The target is ribosomal RNA large subunit methyltransferase H from the Terrabacteria group, possibly represented by a single domain. The binding site combines helical surfaces and neighbouring loops, with aromatic and aliphatic side chains bordered by charged ones.

Target sequence: MKVKLVAVGKVKEEYFRRAAEEYFKRLSRFCDFSVEEVREENYKDVDKATAEKIMRIEGERIEKAARGYKIAFAVEGKKISSEDLAEKIKTLVSSGTGEITFIIGGSYGIDEEVKRRADEKISFSDMTFPHTLARVMAAEQIYRAFSIINGNGYHK

Starting sequence of the 67-residue minibinder: FEPGNYTDRDRQIFGELFEVLFGQVEAMKRARDPHAFEIPARIAEHVAREVGVPNTDAKLRRIAELR

Co-folded model of the target and the binder:
């Protein structure tokens, strides 16, 4: 099973980067795990139209990187439990899915067309998070789902 | 976070992570969104326990009091 995390931009905060890396290492014990960071767009004084342009450019990069079954982290996505995510992954494996790509957008979010083409959207909350924190949260939640699947005791 | 020796530098970095996550937990408690609150809280607790950040026990109590 290949699991890929496609994320926009670099994590500048060492503490977020280090935390995410710890979860990535743990994930590699459960699956063929990889992360692809696509380039972010940066502009000053971003209005709505510019934000949409940024998201579209970043979205093209996401689409080139994403493979297999695509799950986007989006505020309007379905709020699911860690157990639900674990069951989703188990069901995808048993149905013959060979690769799952999780998608995290940049500072302005994920392009609407990318979200529309994703196979599923899931949400951390009704609130937005800084995209660098969202990456740590995504890494932990994916790890927690695999911990449930494999029964290693991390999830209680 | 694997069991093992963390350097003093590592503990400082992960201590900073705790404070950032705690700030997010406080902000998200005001929003009253359980998922927004619990995920960063769990990460903060996991980091504090596994790394042994400065003042681990006090930090864990701070999170517990927010719950």
């Amino acid at each position: 099973m290949k699991v890929k995390l496609v994320a926009v931009g670099k994590v500048k905060e060492e503490y977020f980067r280090r935390a995410a890396e710890e979860y990535f290492k743990r994930l590699s014990r459960f699956c063929d795990f990889s992360v692809e960071e696509v380039r972010e767009e940066n502009y000053k004084d971003v209005d709505k139209a510019t934000a949409e342009k940024i998201m579209r450019i970043e979205g093209e990069r996401i689409e080139k990187a994403a493979r297999g079954y695509k799950i986007a982290f989006a505020v309007e996505g379905k709020k699911i439990s860690s157990e639900d995510l674990a069951e989703k992954i188990k069901t995808l494996v048993s149905s013959g899915t060979g690769e799952i790509t999780f998608i995290i957008g940049g500072s302005y979010g994920i392009d609407e067309e990318v979200k529309r083409r994703a196979d599923e959207k899931i949400s951390f909350s009704d609130m937005t998070f800084p995209h660098t924190l969202a990456r740590v949260m995504a890494a932990e939640q994916i790890y927690r789902a695999f911990s449930i699947i494999n029964g290693n005791g991390y999830h209680k | 976070f694997e069991p093992g020796n963390y350097t003093d530098r590592d503990r400082q970095i992960f201590g900073e992570l705790f404070e950032v996550l705690f700030g997010q937990v406080e902000a998200m408690k005001r929003a009253r969104d359980p998922h927004a609150f619990e995920i960063p809280a769990r990460i903060a607790e996991h980091v504090a326990r596994e790394v042994g950040v400065p003042n681990t026990d006090a930090k864990l109590r701070r999170i517990a009091e927010l719950r």

All structures and binding changes described here are computational predictions, not experimental observations.

In the starting complex, binder helix 1 runs from target E14, Y15, F16 and R18 towards M127 and F129, while binder helix 2 lies against target F124, M137 and their neighbours. Every substitution is made in the binder, and each trial is compared with the working design, the best sequence up to that point.

## Trial 1: E50F

Compared with the starting design, E50F is computed to be negative for binding. Neither glutamate nor phenylalanine at this helix 2 position keeps a stable contact with the target, so the contacts do not explain the loss. The substitution is not retained here.

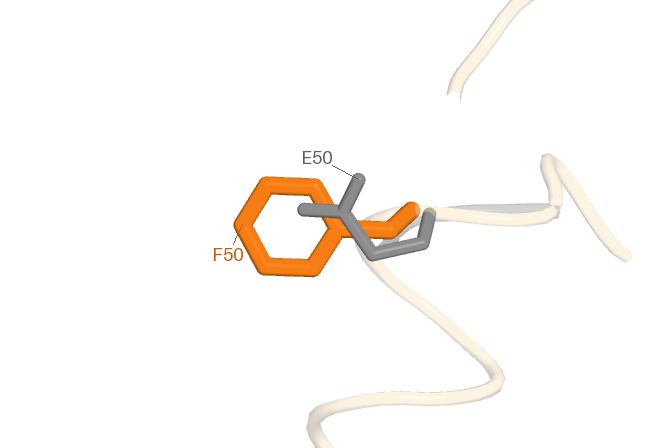
Close-up of E50F, with the old side chain gray and the new one orange; target residues, blue in the close-ups, are too distant to appear here. The close-ups each come from a single predicted structure, whose polar contacts are dashed; some don't hold up in repeat predictions, and the text doesn't count them.

## Trial 2: I39R

Predicted binding deteriorates after I39R. The helix 2 isoleucine rests against target F124, M137 and Q141, whereas arginine hydrogen-bonds to the backbone of target T128, with the binder in a different pose. A long, charged side chain probably cannot take the place of isoleucine on this largely nonpolar patch. The binder keeps I39.

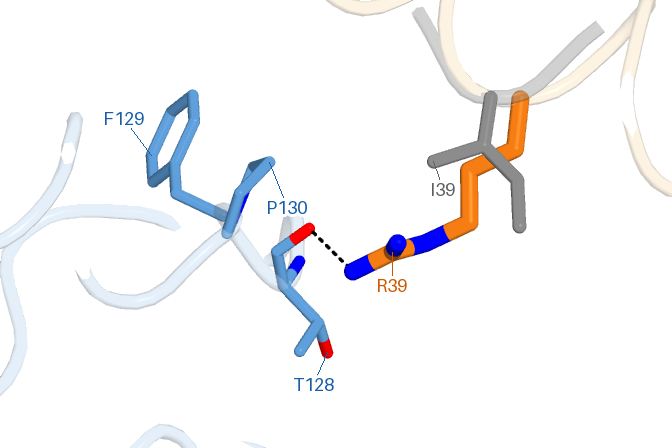
I39R near target T128, F129 and P130, with the old binder superimposed on the new pose.

## Trial 3: F1R, E16R and L17R

The sequence containing F1R, E16R and L17R is predicted to bind much more loosely. Beforehand, the binder's N-terminal F1 lies against target A19, E22 and Y23, with a backbone hydrogen bond to R26. In helix 1, binder L17 covers target Y15 and F16, and binder E16 only grazes Y15. The variant cannot be placed reliably on the target. Putting charges at two hydrophobic contacts is a plausible cause, although no substitution is isolated. All three are discarded.

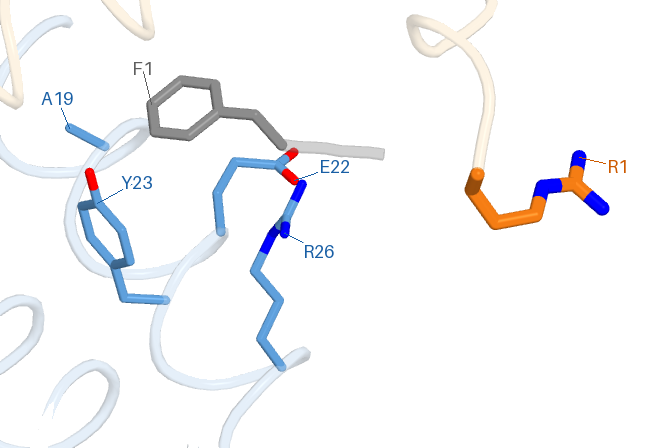
F1R beside target A19, E22, Y23 and R26, with the variant superimposed on the earlier pose.

## Trial 4: E16K, Q24Y and E50F

With E16K, Q24Y and E50F, modelled binding rises. In helix 1, binder K16 leans on target Y15, which the glutamate hardly reached. Binder Y24 keeps the glutamine's contact with target L133 and adds P130, while binder F50 still has no persistent partner. Elsewhere, binder E2 gains a salt bridge to target R26 and a hydrogen bond to Y143, while binder I43 and H46 lose touch with target V136 and Y23, respectively.

Because E50F alone is unfavorable, the gain probably comes from fuller packing by the lysine's methylene chain, the tyrosine ring or both. All three substitutions enter the working design.

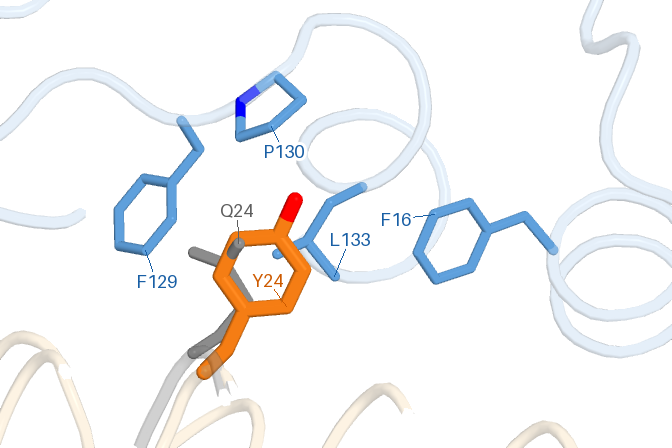
Q24Y with target F16, F129, P130 and L133.

## Trial 5: P40R

Relative to the working design, P40R is computed to be strongly negative for binding. The helix 2 proline makes only marginal contact with target M137, and the arginine variant yields no dependable complex. The nonpolar surroundings of that methionine may offer nothing to compensate a buried charge. The substitution is rejected.

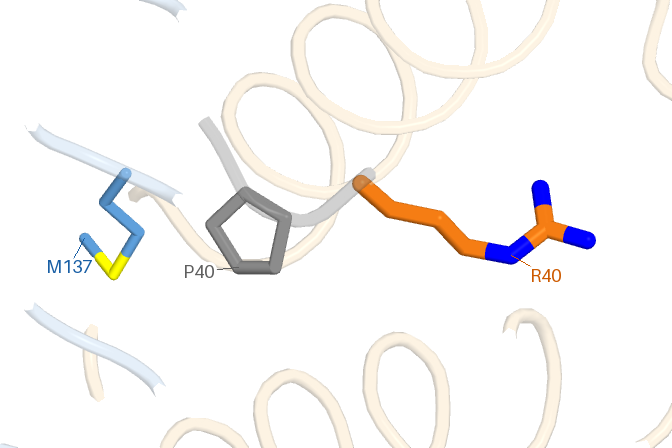
P40R beside target M137, with the variant placed in the earlier pose.

## Trial 6: F1N, D33L and I43D

Predicted binding deteriorates sharply after F1N, D33L and I43D. In the working design, binder F1 contacts target A19, E22 and Y23, binder loop residue D33 touches target M127, and binder I43 in helix 2 lies against target E140. The variant's position is too uncertain to assign contacts. An aspartate facing E140 could be repelled, and asparagine lacks the phenyl ring's packing surface, but the effects cannot be separated. None is kept.

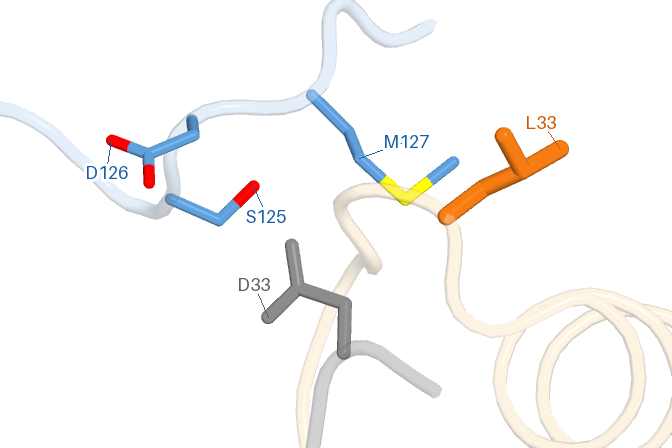
D33L near target S125, D126 and M127, with the variant overlaid on the earlier pose.

## Trial 7: I43W

The sequence containing I43W is expected to bind far more loosely. Isoleucine sits against target E140, whereas with tryptophan no well-defined binding mode emerges. Both side chains are hydrophobic, which suggests that the indole is too large or too rigid for this space. The binder keeps I43.

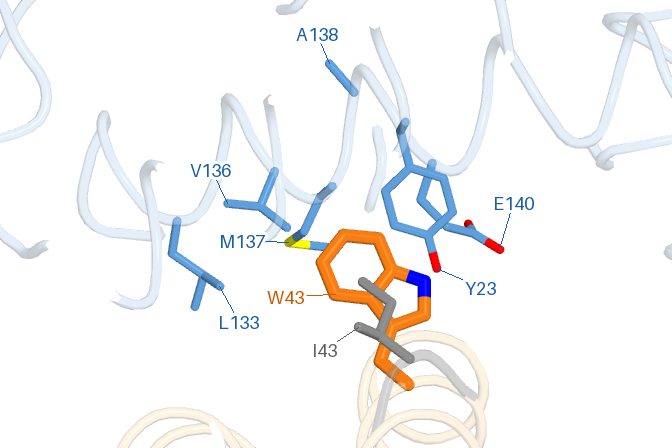
I43W among target Y23, L133, V136, M137, A138 and E140.

## Trial 8: R9Y, D10E and I39Y

With R9Y, D10E and I39Y, modelled binding drops steeply. Binder R9 and D10 in helix 1 form salt bridges with target E14 and R18, respectively, and binder I39 meets target F124, M137 and Q141. No trustworthy arrangement is obtained for the variant. R9Y removes a paired charge, D10E lengthens one, and I39Y adds bulk at a packed position, so any of them could contribute. The working design is unchanged.

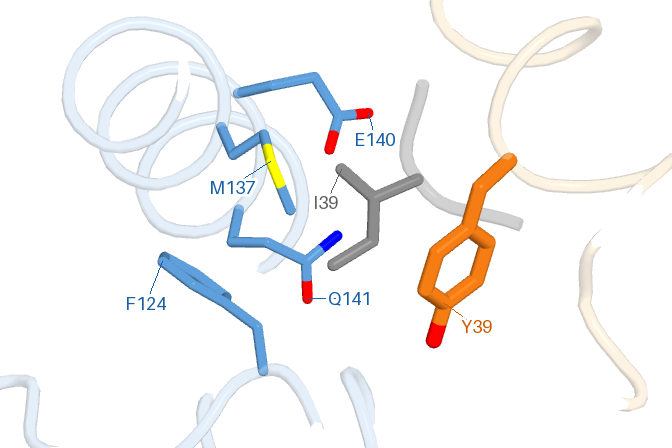
I39Y with target F124, M137, E140 and Q141, with the variant set in the earlier pose.

## Trial 9: E2G, I13K and I43F

The computed effect of E2G, I13K and I43F is strongly negative for binding. Binder E2 pairs with target R26 and R29 and hydrogen-bonds to Y143, none of which a glycine side chain can do. Binder I13 lies across target E14, Y15 and R18, and binder I43 meets target E140. The variant's placement is unresolved. A ring at position 43 may fit poorly, as inferred for tryptophan, but the other substitutions could equally be responsible. The set is discarded.

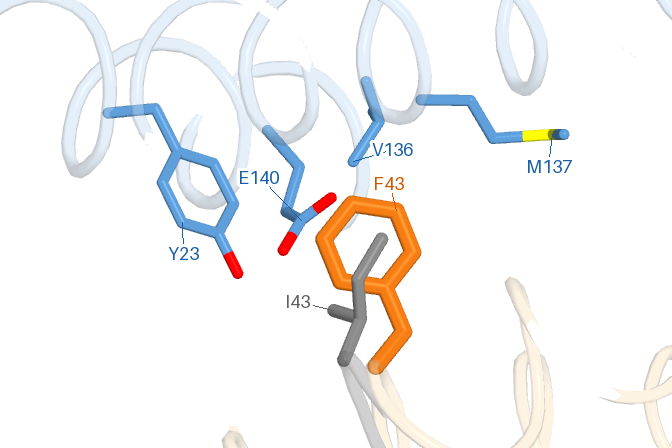
I43F near target Y23, V136, M137 and E140, with the variant superimposed on the earlier pose.

## Trial 10: H46D

Predicted binding improves after H46D. The helix 2 histidine touches target Y154 and hydrogen-bonds to it. Aspartate preserves both interactions and adds a hydrogen bond to target Y23. A carboxylate is a good acceptor for tyrosine hydroxyls, which may outweigh the nearby negative charge of target E140.

Other contacts shift too. Binder F1 and Y6 gain hydrogen bonds to target R26 and E22, respectively, while binder E2 loses its salt bridge to target R26 and its bond to Y143. H46D joins the working design.

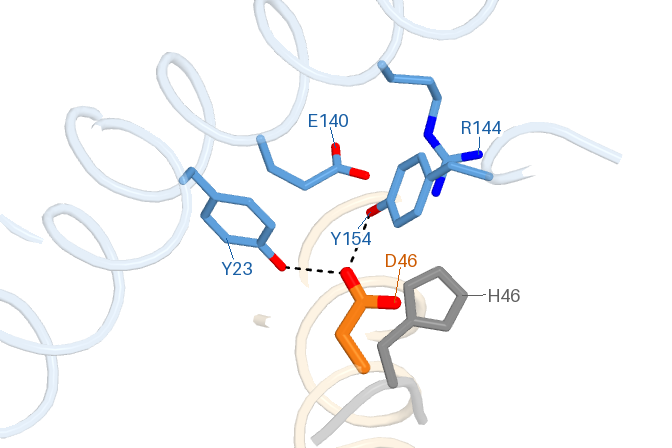
H46D with target Y23, E140, R144 and Y154.

## Trial 11: R9M, F14Y and K16A

The sequence containing R9M, F14Y and K16A, all in helix 1, is predicted to bind much more loosely. Methionine gives up the salt bridge to target E14 and finds no lasting replacement. Binder Y14 keeps the phenylalanine's contact with target R18 but not with A19, and binder A16 still touches target Y15. The hydrogen bond from binder Y6 to target E22 also disappears. Lost charge pairing and thinner packing may both matter. None of the three is retained.

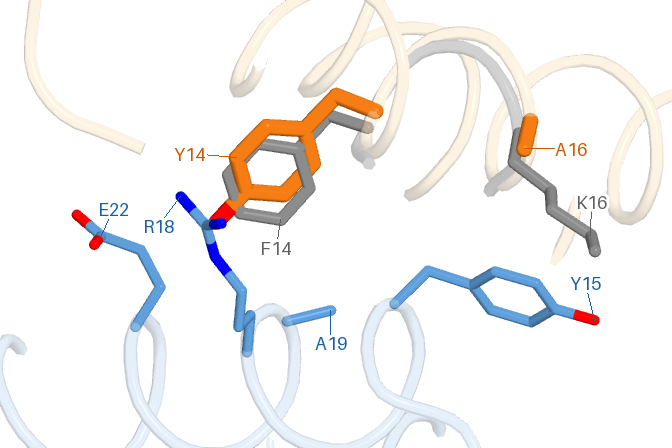
F14Y and K16A beside target Y15, R18, A19 and E22.

## Trial 12: G15A

With G15A, modelled binding holds steady. Neither residue at this helix 1 position engages the target consistently. Alanine generally favors a helix more than glycine does, but no clear benefit appears, and the binder keeps G15.

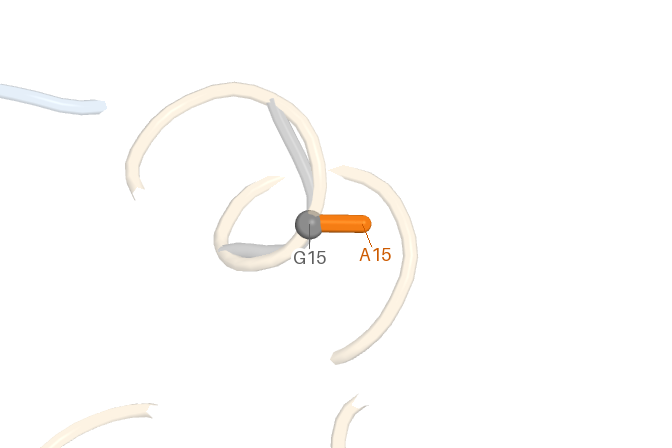
G15A, with no target residue near enough to be drawn.

## Trial 13: P40L

Against the working design, P40L is computed to be positive for binding. Proline contacts only target M137, whereas leucine reaches F129, L133 and M137. Binder Y24 and M28 also gain contact with target F129, although hydrogen bonds from binder F1 and D33 are lost. Leucine appears to fill a hydrophobic recess shared by the two binder helices, an interpretation that also fits the poor result with arginine. P40L is carried forward.

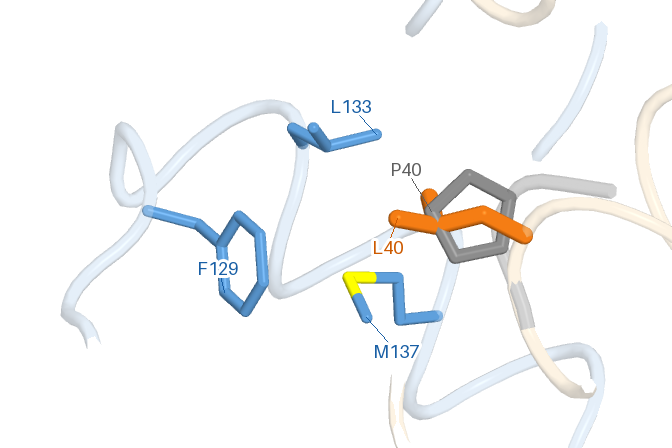
P40L with target F129, L133 and M137.

## Trial 14: A36Y

Predicted binding deteriorates markedly after A36Y. This helix 2 alanine only brushes target F124, S125 and F129. Tyrosine presses against target F124, S125 and M137 and hydrogen-bonds to the F124 backbone. Further along the helix, however, binder D46 and F50 lose their packing against target Y23 and E22, respectively. The local gains do not explain the outcome; the larger ring may disturb how the whole helix sits. The binder keeps A36.

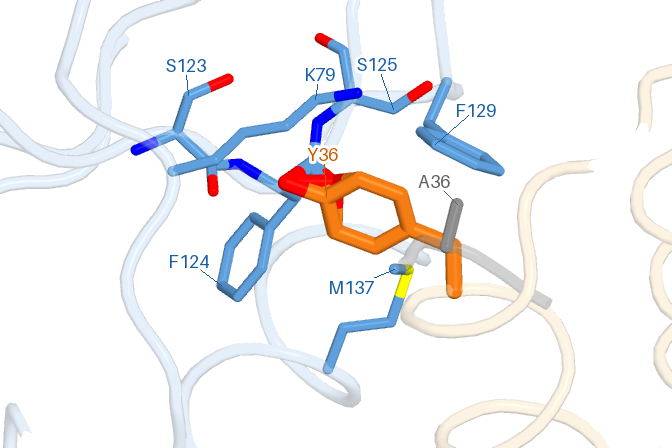
A36Y among target K79, S123, F124, S125, F129 and M137.

## Trial 15: L40A

The sequence containing L40A is predicted to bind more loosely. Alanine maintains none of leucine's contacts with target F129, L133 and M137. New interactions nearby, including a backbone hydrogen bond between binder A36 and target F124, apparently do not compensate. This supports the inference that position 40 benefits from enough nonpolar bulk to reach the recess, and leucine stays.

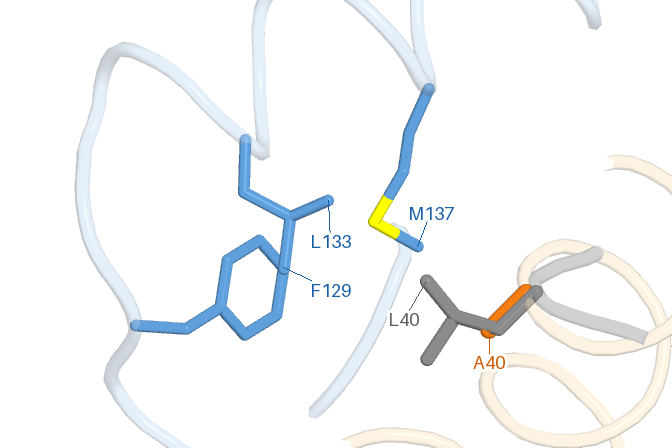
L40A with target F129, L133 and M137.

## Trial 16: Y6F

With Y6F, modelled binding stays about level. At this stage the tyrosine, in the binder's N-terminal loop, only skims target E22, and phenylalanine has no regular partner. Binder D46 loses its packing against target Y23 without evident cost. The hydroxyl seems to contribute little, and the working design keeps Y6.

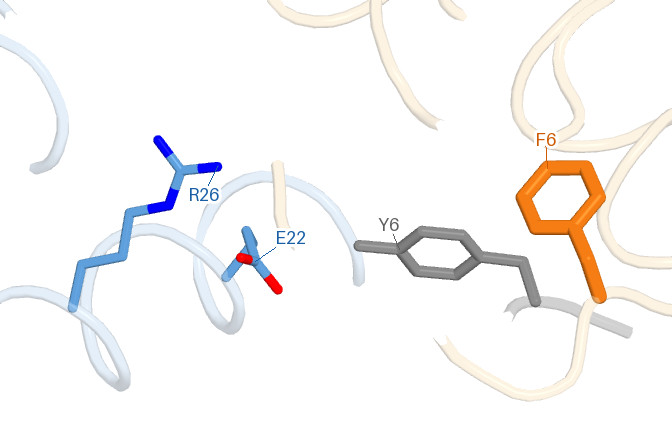
Y6F near target E22 and R26.

## Trial 17: D33E

The computed effect of D33E is essentially flat for binding. Both acids hydrogen-bond from the binder loop to target S125. The longer glutamate also touches target M127 but approaches the like-charged D126, so added packing and repulsion may roughly cancel. The binder keeps D33.

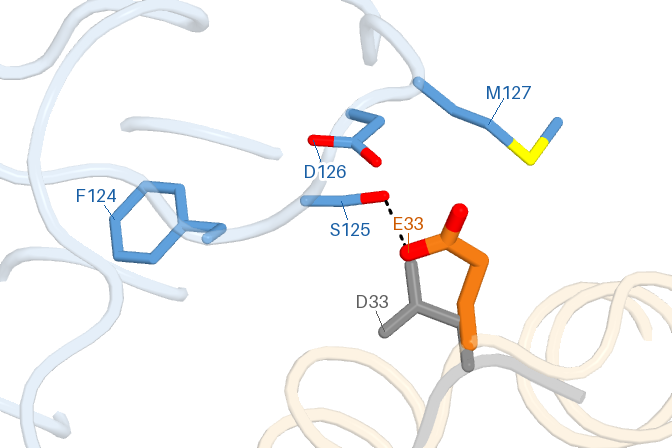
D33E beside target F124, S125, D126 and M127.

## Trial 18: F1V, I13H and I39Y

Predicted binding deteriorates greatly after F1V, I13H and I39Y. Valine loses the phenylalanine's contact with target R26 and scarcely reaches N152. Histidine retains target E14 but not Y15 or R18. Tyrosine keeps target F124 and Q141 and hydrogen-bonds to the I80 backbone, but loses M137. Binder K16 and I43 also part from target Y15 and V136, respectively. Weaker packing along both helices is a likely cause, with no single substitution isolated. All three are rejected.

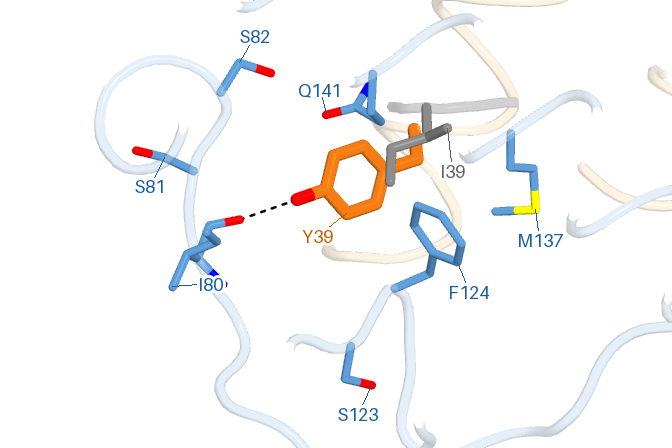
I39Y with nearby target residues, including I80, F124, M137 and Q141.

## Trial 19: V25I, G52N and E65R

The sequence containing V25I, G52N and E65R is expected to bind about as tightly as the working design. The positions lie in helix 1, a loop and helix 3, respectively. None has sustained contact with the target before or after substitution, consistent with the neutral result. They are not adopted.

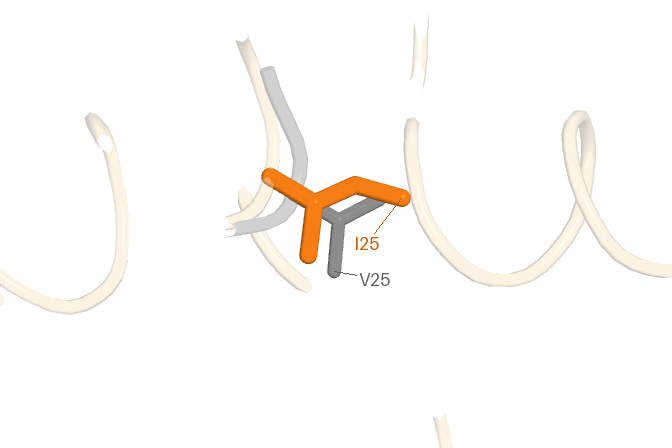
V25I, with no target residue close enough to show.

## Final design

The best design overall carries E16K, Q24Y, P40L, H46D and E50F, and its predicted binding is far better than that of the starting design.

Final sequence: FEPGNYTDRDRQIFGKLFEVLFGYVEAMKRARDPHAFEILARIAEDVARFVGVPNTDAKLRRIAELR

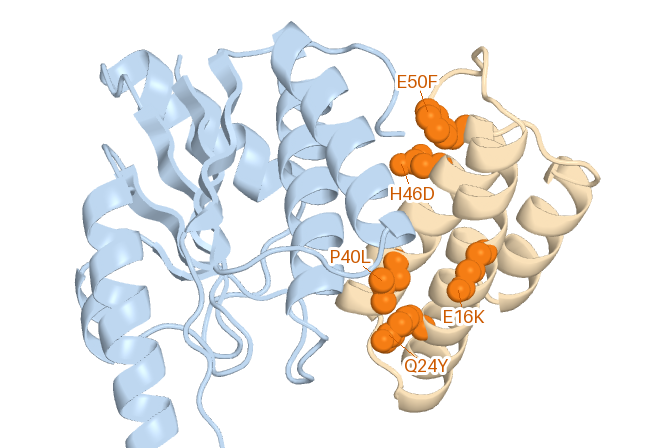
The final complex, with the target pale blue, the binder pale orange and the side chains that differ from the start shown as orange spheres.

## What the target favors

The predictions favor medium-sized aliphatic side chains at the centre of binder helix 2: I39 against target F124, M137 and Q141, L40 against target F129, L133 and M137, and I43 against target V136, M137 and E140. Beside this core, they favor aspartate at binder position 46, accepting hydrogen bonds from target Y23 and Y154.

In the favored helix 1, binder I13, K16, L17 and V20 cover the target's Y15 and F16 patch, binder F14 meets target R18 and A19, and binder Y24 and M28 converge on target F129. Binder R9 and D10 complement the charges of target E14 and R18. At the edge, binder F1 and F50 touch target R26. Support for these positions comes from modelled contacts and combined substitutions, and F50 has no demonstrated benefit of its own.

The predictions disfavor arginine at binder position 39 or 40, alanine at 40, tryptophan at 43 and tyrosine at 36, as well as the tested combinations that replace binder F1, R9, I13 or L17. Overall, they favor nonpolar side chains sized to the available space, bordered by polar groups with suitable partners.